Side-chain replacements in a minibinder against a HAD family hydrolase

A methionine begins the chain of the target, a HAD family hydrolase from Bacillales, and both a helix and a strand of the 63-residue starting binder close around it.

Target: MDSIIFDLDGTIWDSIDTVLVAWNSVIKEDDRKEGKLTRKDFEGTMGLQMDEISRRLFPDLTEEQRQQLVEECRKAEAHFLGIHGGELYENAEKVLEELSQKYKLFIVSNCQEGYIEVFYKYHKLEKYFLDFENPGRTGLSKGENIKLIIERNHLQPGICR

Starting binder: MTEKEKKFLEDVEEILKLLQKLFENSKKYGGSLSFILVDSGFDIAVQVTVKNGEIELYWFKFN

Predicted starting complex, target first:
């Protein structure tokens, strides 16, 4: 075995507190019957793509209203993460450093364009990873992005003719 | 089991040992640890998910 492709949220860091503050700074009383979002609300959405997340969190909005609100939330999220970062799991850098000595490391995560770059820049962890992808950049599924990383980085031996 | 498959499983065990600290933090924050192990000698990968201290493995083939 020679490569590890990491998920990001819930695997290397917990970004939920920063994301909550960011999204709650945008959400208005009329946007959600239950009021402001909580950590529990986000924990129920982990691993889902943004369109399903928005339908679960804002069921009373129209699709157009959800799209507009999510766009504003994404902008606030990128801004707040750039300033405050997320919470790295304990020993995350040490584990990444040790693994990078033996394995090629990558990130593929269901997130917006720019999200992984903010993680890299704030926490100074880019040096451990050879490549990354997300649907925000490619428009592809997580599985398709994993395949793209594998092909682009030549992780499949014997792909001949 | 072939020698290459045995080595792959030994690598999985070694990696999980190094990730043990992340597993404990996953419990603390209610998240689930997820990663994919790729062996360039096989046209397969293994998705590993750790949730509430339980390890789930999913095998899939590329192309």
């Amino acid at each position: 075995m020679d490569s590890i492709i990491f998920d990001l949220d819930g695997t290397i860091w917990d970004s939920i507190d920063t994301v909550l503050v960011a999204w709650n700074s945008v959400i208005k009383e009329d946007d959600r019957k239950e009021g402001k979002l909580t950590r529990k609300d986000f924990e129920g959405t982990m691993g889902l793509q943004m369109d399903e997340i928005s339908r679960r969190l804002f069921p009373d909005l129209t699709e157009e209203q959800r799209q507009q609100l999510v766009e504003e939330c994404r902008k606030a999220e990128a801004h707040f993460l750039g300033i405050h970062g997320g919470e790295l799991y304990e020993n995350a850098e040490k584990v990444l450093e040790e693994l990078s000595q033996k394995y090629k490391l990558f990130i593929v995560s269901n997130c917006q364009e720019g999200y992984i770059e903010v993680f890299y820049k704030y926490h100074k962890l880019e040096k451990y990873f050879l490549d990354f992808e997300n649907p925000g950049r490619t428009g592809l599924s997580k599985g398709e992005n994993i395949k793209l990383i594998i092909e682009r980085n030549h992780l499949q031996p014997g792909i001949c003719r | 089991m072939t020698e290459k498959e045995k080595k792959f499983l030994e690598d999985v065990e070694e990696i999980l040992k190094l990730l043990q600290k992340l597993f404990e933090n996953s419990k603390k924050y209610g998240g689930s640890l997820s990663f994919i192990l790729v062996d360039s000698g096989f046209d397969i990968a293994v998705q590993v998910t750790v949730k509430n201290g339980e390890i789930e493995l999913y095998w899939f083939k590329f192309n």

All structures here are computed, and each change is judged by how a prediction model scores the interface, not by measurement.

The binder's first strand pairs with the target's backbone between Asp2 and Asp7, while its helix lies across target Tyr89, Leu99 and Tyr103. Every replacement is made in the binder, and each trial builds on and is compared with the running best, initially the starting design.

Trial 1. G31F/V38Y alters a loop glycine with no steady contact and a strand valine resting on target Ile5 and Ile150. The pair is predicted to be beneficial and becomes the running best. Phe31 lies against target Gly10, Asp14, Ile16 and Met46. Tyr38 keeps the backbone pairing and Ile150, exchanging Ile5 for packing on target Ser3, Leu155 and Gln156. Both rings probably cover surface that the smaller residues cannot reach, though their contributions are not separated.

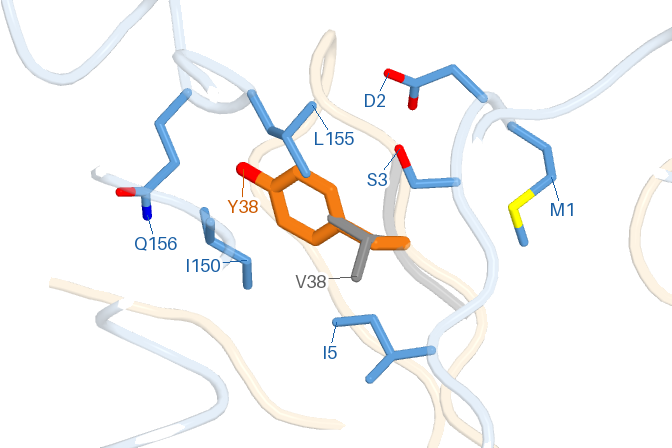
V38Y beside target Ser3, Ile150, Leu155 and Gln156, with the old side chain gray, the new one orange and the target's residues blue. In every panel, a dashed line is a polar contact in that particular model; only those that persist from model to model count as bonds in the text.

Trial 2. In L22I/Y29F/F31L/S34L, helix residue Leu22 starts on target Tyr89 and Ala92, and Tyr29 on Asp14 and Tyr89, with a hydrogen bond to Glu87. Phe31 occupies its new patch, and strand residue Ser34 makes backbone bonds to target Asp7 and Thr11. The variant is far inferior by the score. The binder adopts another pose, with Ile22 and Leu31 near target Val95, Phe29 holding only Tyr89, and Leu34 grazing Ile5. Losing several polar anchors together may explain the shift.

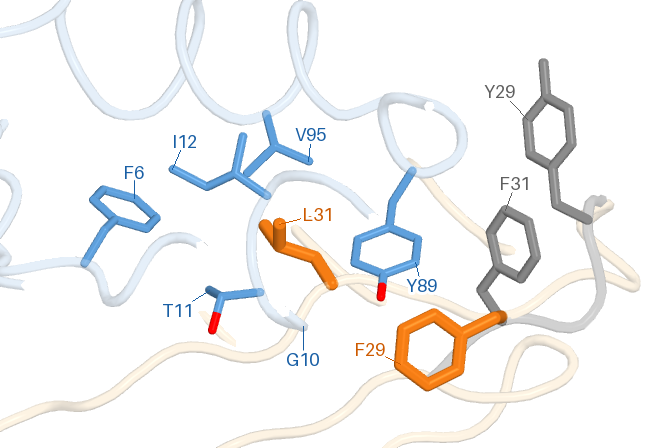
F31L and Y29F near target Thr11, Tyr89 and Val95, with the old binder laid onto the new pose.

Trial 3. K28S/D39M replaces a helix lysine that skims target Glu87 and a loop aspartate that packs on target Met1 and hydrogen-bonds to its backbone. The predicted effect is deleterious. Ser28 makes only glancing contacts, Met39 moves to target Asp2, and binder Ser40 loses its backbone bond to that residue. A nonpolar side chain may be a poor partner for this polar chain end.

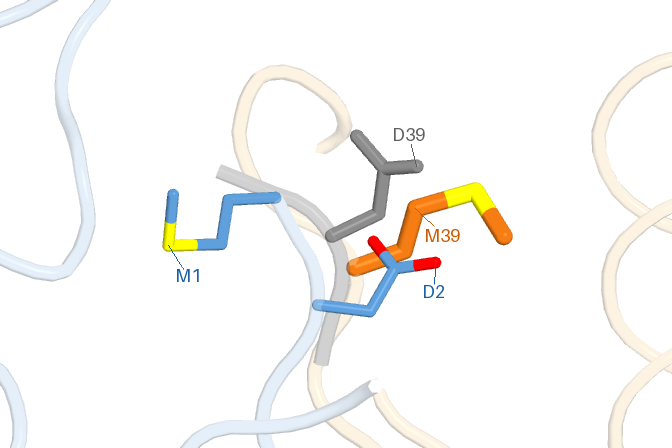
D39M beside target Met1 and Asp2.

Trial 4. L18V/L22H changes two helix leucines, the first touching target Glu98 and Leu99, the second Tyr89 and Ala92. By the score, the result is inferior. Val18 keeps its partners, but His22 turns to target Asn91, Lys94 and Val95 and hydrogen-bonds to Glu98. Binder Leu19 leaves target Phe6, and binder Asn25 leaves Tyr89. The new polar bonds apparently fail to compensate for the disturbed helix packing.

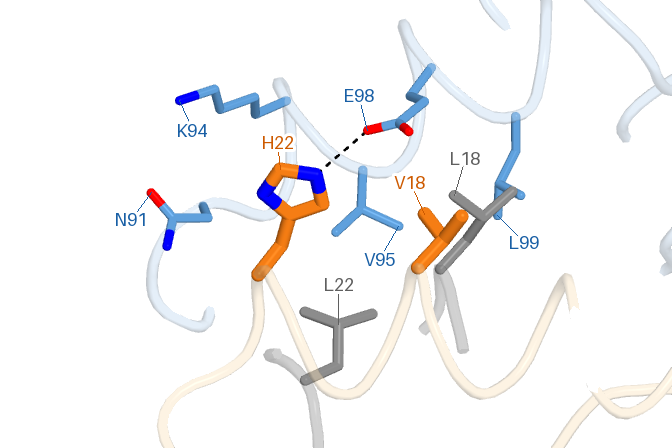
L22H and L18V near target Asn91, Val95, Glu98 and Leu99, with the old binder laid onto the new pose.

Trial 5. I15V/S34A/S40N/N63D involves helix residue Ile15, packed on target Met1, Ile4 and Tyr103; Ser34, bonded to Asp7 and Thr11; Ser40, bonded to Asp2; and terminal Asn63, which brushes Ile159. The set is predicted to be strongly deleterious. The model cannot place this binder reliably, so no new contacts are available to explain the loss.

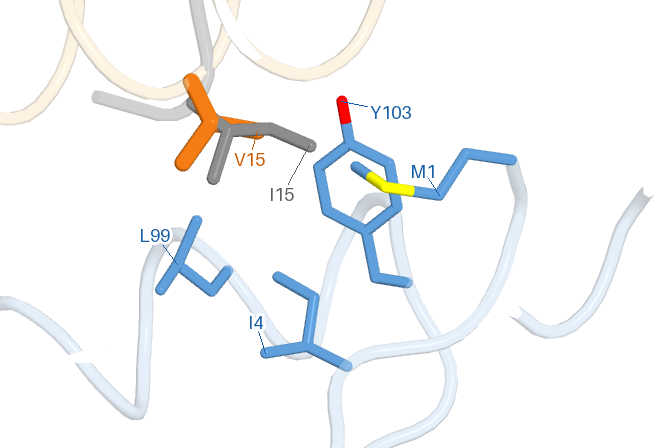
I15V with target Met1, Ile4, Leu99 and Tyr103.

Trial 6. F8W/L18H/Y38Q/D39L changes Phe8 and Asp39, both on target Met1, along with Leu18 on Glu98 and Leu99, and Tyr38 on the patch around Ile150. This design is far inferior by the score. Trp8 finds no lasting partner, Leu39 hardly reaches Met1, and His18 brings a polar ring against Leu99. Gln38 gains hydrogen bonds to target Ser3 and the Leu155 backbone but abandons Ile150. Weaker nonpolar packing at several places is a plausible cause.

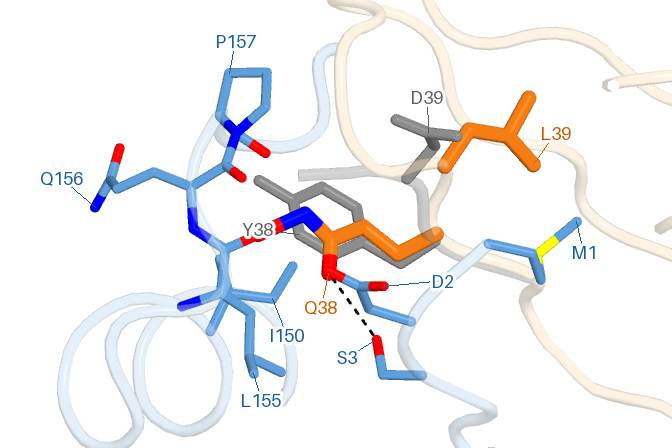
Y38Q and D39L among target Met1, Ser3, Ile150 and Leu155.

Trial 7. Y29R/F31K/Y38L/F62Y replaces four aromatic residues: Tyr29 on target Asp14, Glu87 and Tyr89; Phe31 on the Ile16 and Met46 patch; Tyr38 near Ile150; and Phe62 on Ile146, Lys147 and Ile150. Together the replacements are predicted to be deleterious. Neither Arg29 nor Lys31 settles on the target, while Leu38 preserves the strand pairing and Tyr62 retains only Ile150. The lost grip at 29 and 31 probably matters, but no single replacement can be blamed.

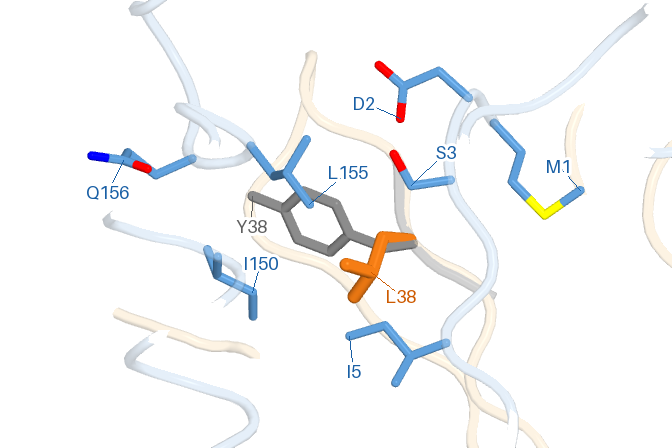
Y38L beside target Ser3, Ile5, Ile150 and Leu155.

Trial 8. L33T alters a strand leucine lying on target Thr11. The replacement is predicted to be neutral, and the running best stands. Thr33 touches the same residue, which suggests that a smaller, partly polar side chain suffices for this contact.

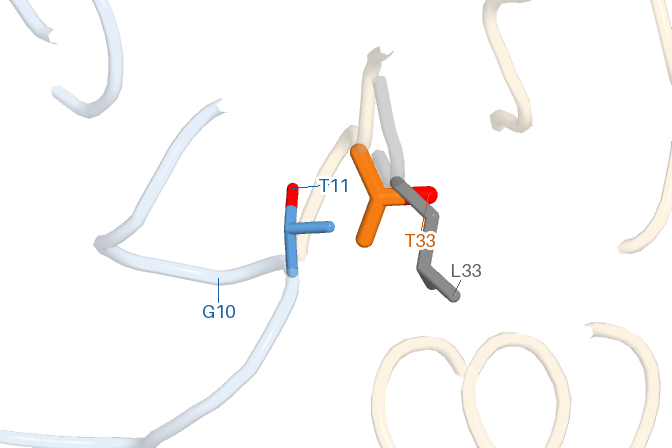
L33T beside target Gly10 and Thr11.

Trial 9. N25Q/F35Y/D39H/F62R changes Asn25 on target Tyr89, strand residue Phe35 on Ile4 and Phe6, Asp39 on Met1, and Phe62 around Ile150. The score marks the variant as inferior. Gln25 and His39 preserve the old contacts, but Tyr35 exchanges target Ile4 for Thr11, and Arg62 only grazes Lys147, Ile150 and Gln156. Reduced packing at 35 and 62 may be responsible, and arginine brings a like charge toward Lys147.

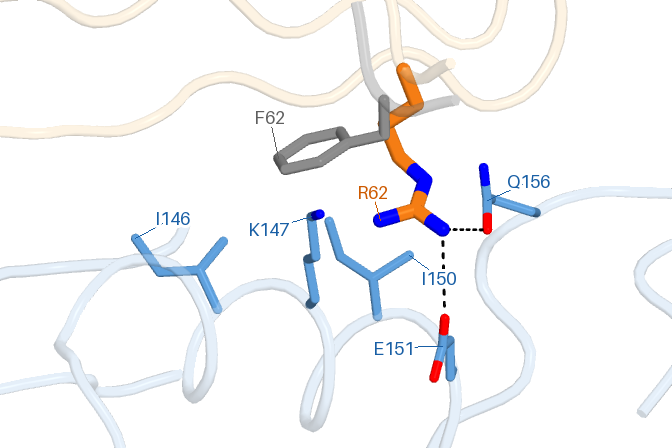
F62R near target Ile146, Lys147, Ile150 and Gln156.

Trial 10. L37F/D39E enlarges a strand leucine on target Met1 and Ile4 and lengthens the aspartate bonded to the Met1 backbone. A deleterious effect is predicted. Both new residues keep the old partners, although binder Asp43 loses a hydrogen bond to target Gln156. The contacts offer little explanation.

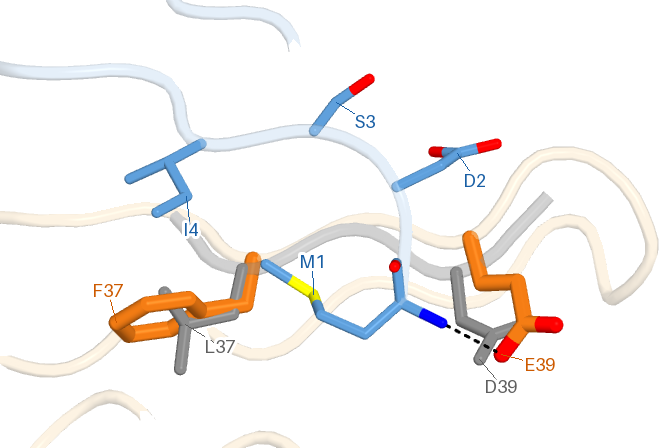
L37F and D39E beside target Met1, Asp2 and Ile4.

Trial 11. Y29R alone replaces the helix tyrosine that packs on target Asp14, Glu87 and Tyr89 and hydrogen-bonds to Glu87. The design is far superior by the score and becomes the running best. Arg29 retains the packing on Asp14 and Tyr89 and forms salt bridges with both Asp14 and Glu87, despite the nearby positive charge of target Arg39. Charge complementarity is the likely gain. The same arginine finds no partner in trial 7, so it seems to depend on its surroundings, perhaps on Phe31.

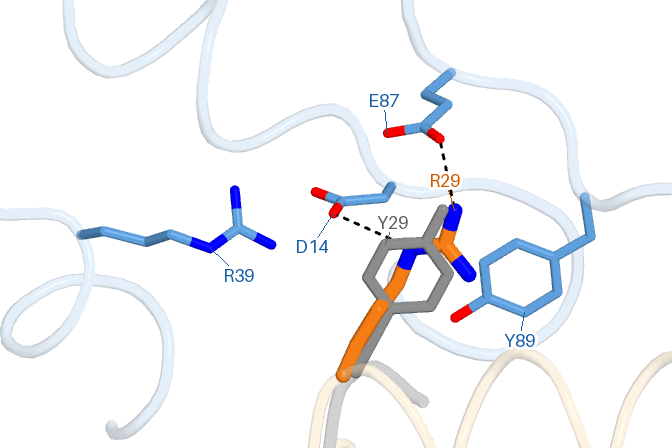
Y29R among target Asp14, Arg39, Glu87 and Tyr89.

Trial 12. F62Y adds a hydroxyl to the ring now resting on target Ile146 and Ile150. The score is essentially unchanged, and Phe62 stays. Tyr62 keeps both contacts and also touches target Lys147, so the ring appears to do the work, with little help from the hydroxyl.

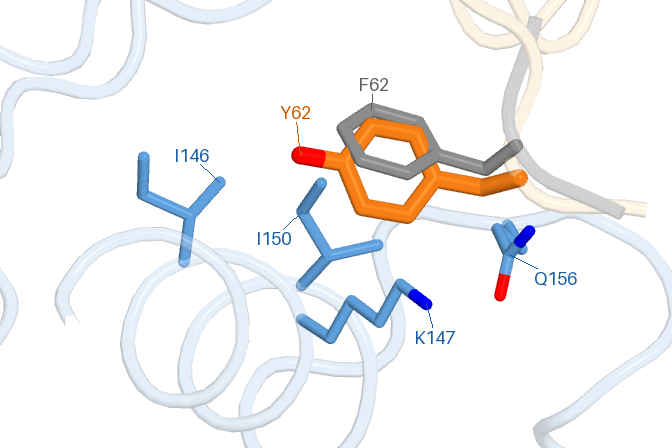
F62Y against target Ile146, Lys147 and Ile150.

Trial 13. N25E puts an acid in place of the helix asparagine on target Tyr89. Its predicted effect is neutral, and it is not adopted here. Glu25 still packs on the ring, and the like charge of neighbouring target Glu90 seems to be tolerated.

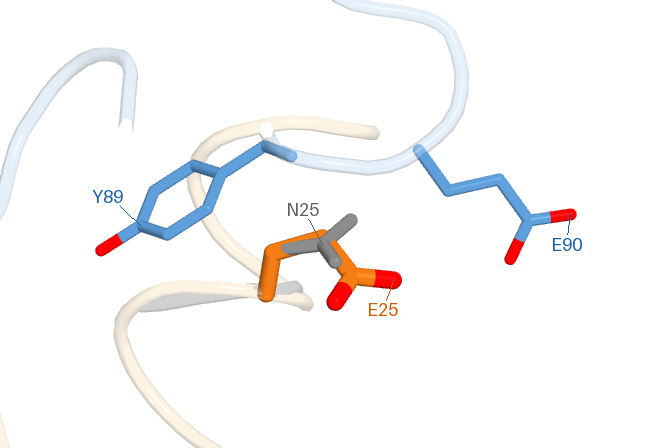
N25E beside target Tyr89 and Glu90.

Trial 14. G41A adds a methyl group to a loop glycine that has no persistent target contact. The two designs are comparable by the score, so glycine remains. Ala41 likewise finds no partner, which probably accounts for the lack of effect.

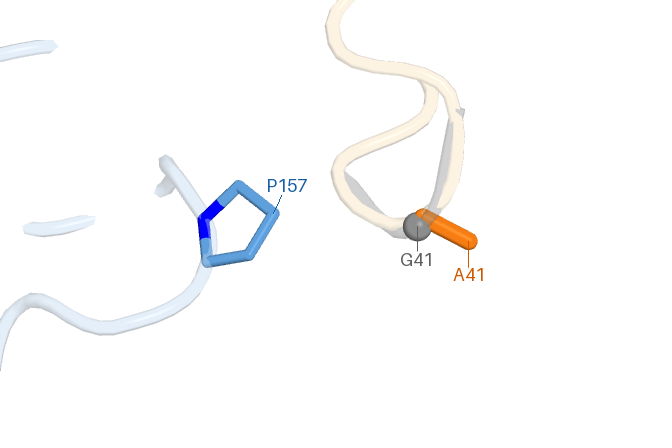
G41A near target Pro157.

Trial 15. D11E/E14V/R29I/F35N changes Asp11 on target Met1, Glu14 in a salt bridge with Lys102, Arg29 bridging Asp14 and Glu87, and Phe35 on Ile4 and Phe6. The combination is predicted to be strongly deleterious. Glu11 gains hydrogen bonds to target Met1 and Tyr103, but Val14 loses contact and Ile29 merely packs on Gly10 and Tyr89. Asn35 gives up Ile4 and bonds to the target Asp7 backbone, which binder Ser34 releases. The lost salt bridges and disturbed strand pairing probably both contribute.

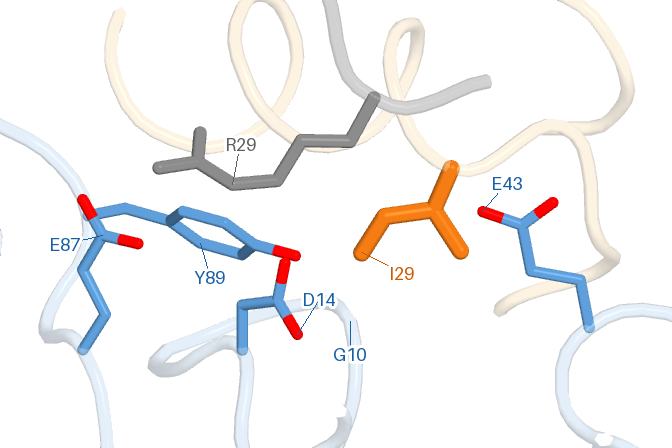
R29I among target Gly10, Asp14, Glu87 and Tyr89.

Trial 16. N25E/I36T/D39K/S40E alters Asn25 on target Tyr89, strand residue Ile36 on Ile5 and Ile146, Asp39 on Met1, and Ser40, bonded to Asp2. The variant is superior by the score and is carried forward. Glu25 and Thr36 keep the old contacts. Lys39 forms a salt bridge with target Asp2, while Glu40 bonds to the Met1 backbone and keeps a backbone bond to Asp2. Binder Phe8 and Asp11 leave Met1, and binder Glu14 loses its bridge to target Lys102. Since N25E alone is neutral, the new charge pair is a plausible source of the gain, though it is not tested separately.

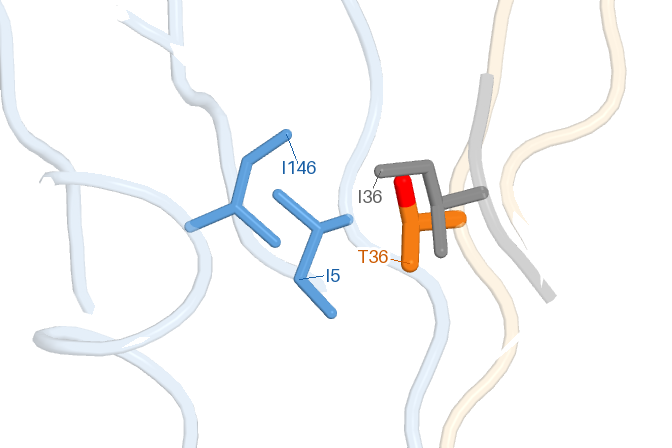
I36T against target Ile5 and Ile146.

The design from trial 16 is the overall best. It carries N25E/Y29R/G31F/I36T/V38Y/D39K/S40E, has a confidently predicted interface, and is far superior to the start by the score.

Final binder: MTEKEKKFLEDVEEILKLLQKLFEESKKRGFSLSFTLYKEGFDIAVQVTVKNGEIELYWFKFN

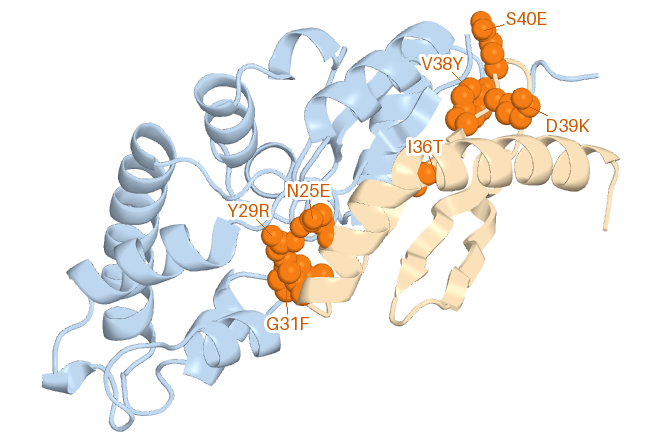
The final complex, with the target pale blue, the binder pale orange and the side chains that differ from the start as orange spheres.

The predictions favor a binder whose strand, at positions 34, 36 and 38, pairs with the backbone of target Asp7, Ile5 and Ser3. Nonpolar side chains accompany this pairing: Phe35 on target Ile4 and Phe6, and helix residues Ile15, Leu18, Leu19 and Leu22 across Tyr103, Leu99, Phe6 and Tyr89. Aromatic rings are favored at 31, over target Ile16 and Met46, and at 38 and 62, around Ile150.

Positive charge is favored opposite the target's acids. The clearest case is Arg29 between target Asp14 and Glu87, with Phe31 retained; Lys39 beside target Asp2 has less direct support. Positions 25, 33 and 41 tolerate the modest changes tried, and 62 accepts tyrosine.

The predictions argue against giving up the rings at 31, 38 and 62, making 18, 22 or 35 more polar, placing nonpolar residues at 29 or 39, or disturbing Ser34. These cautions all come from combined replacements, so each is less certain than the preference for arginine at 29.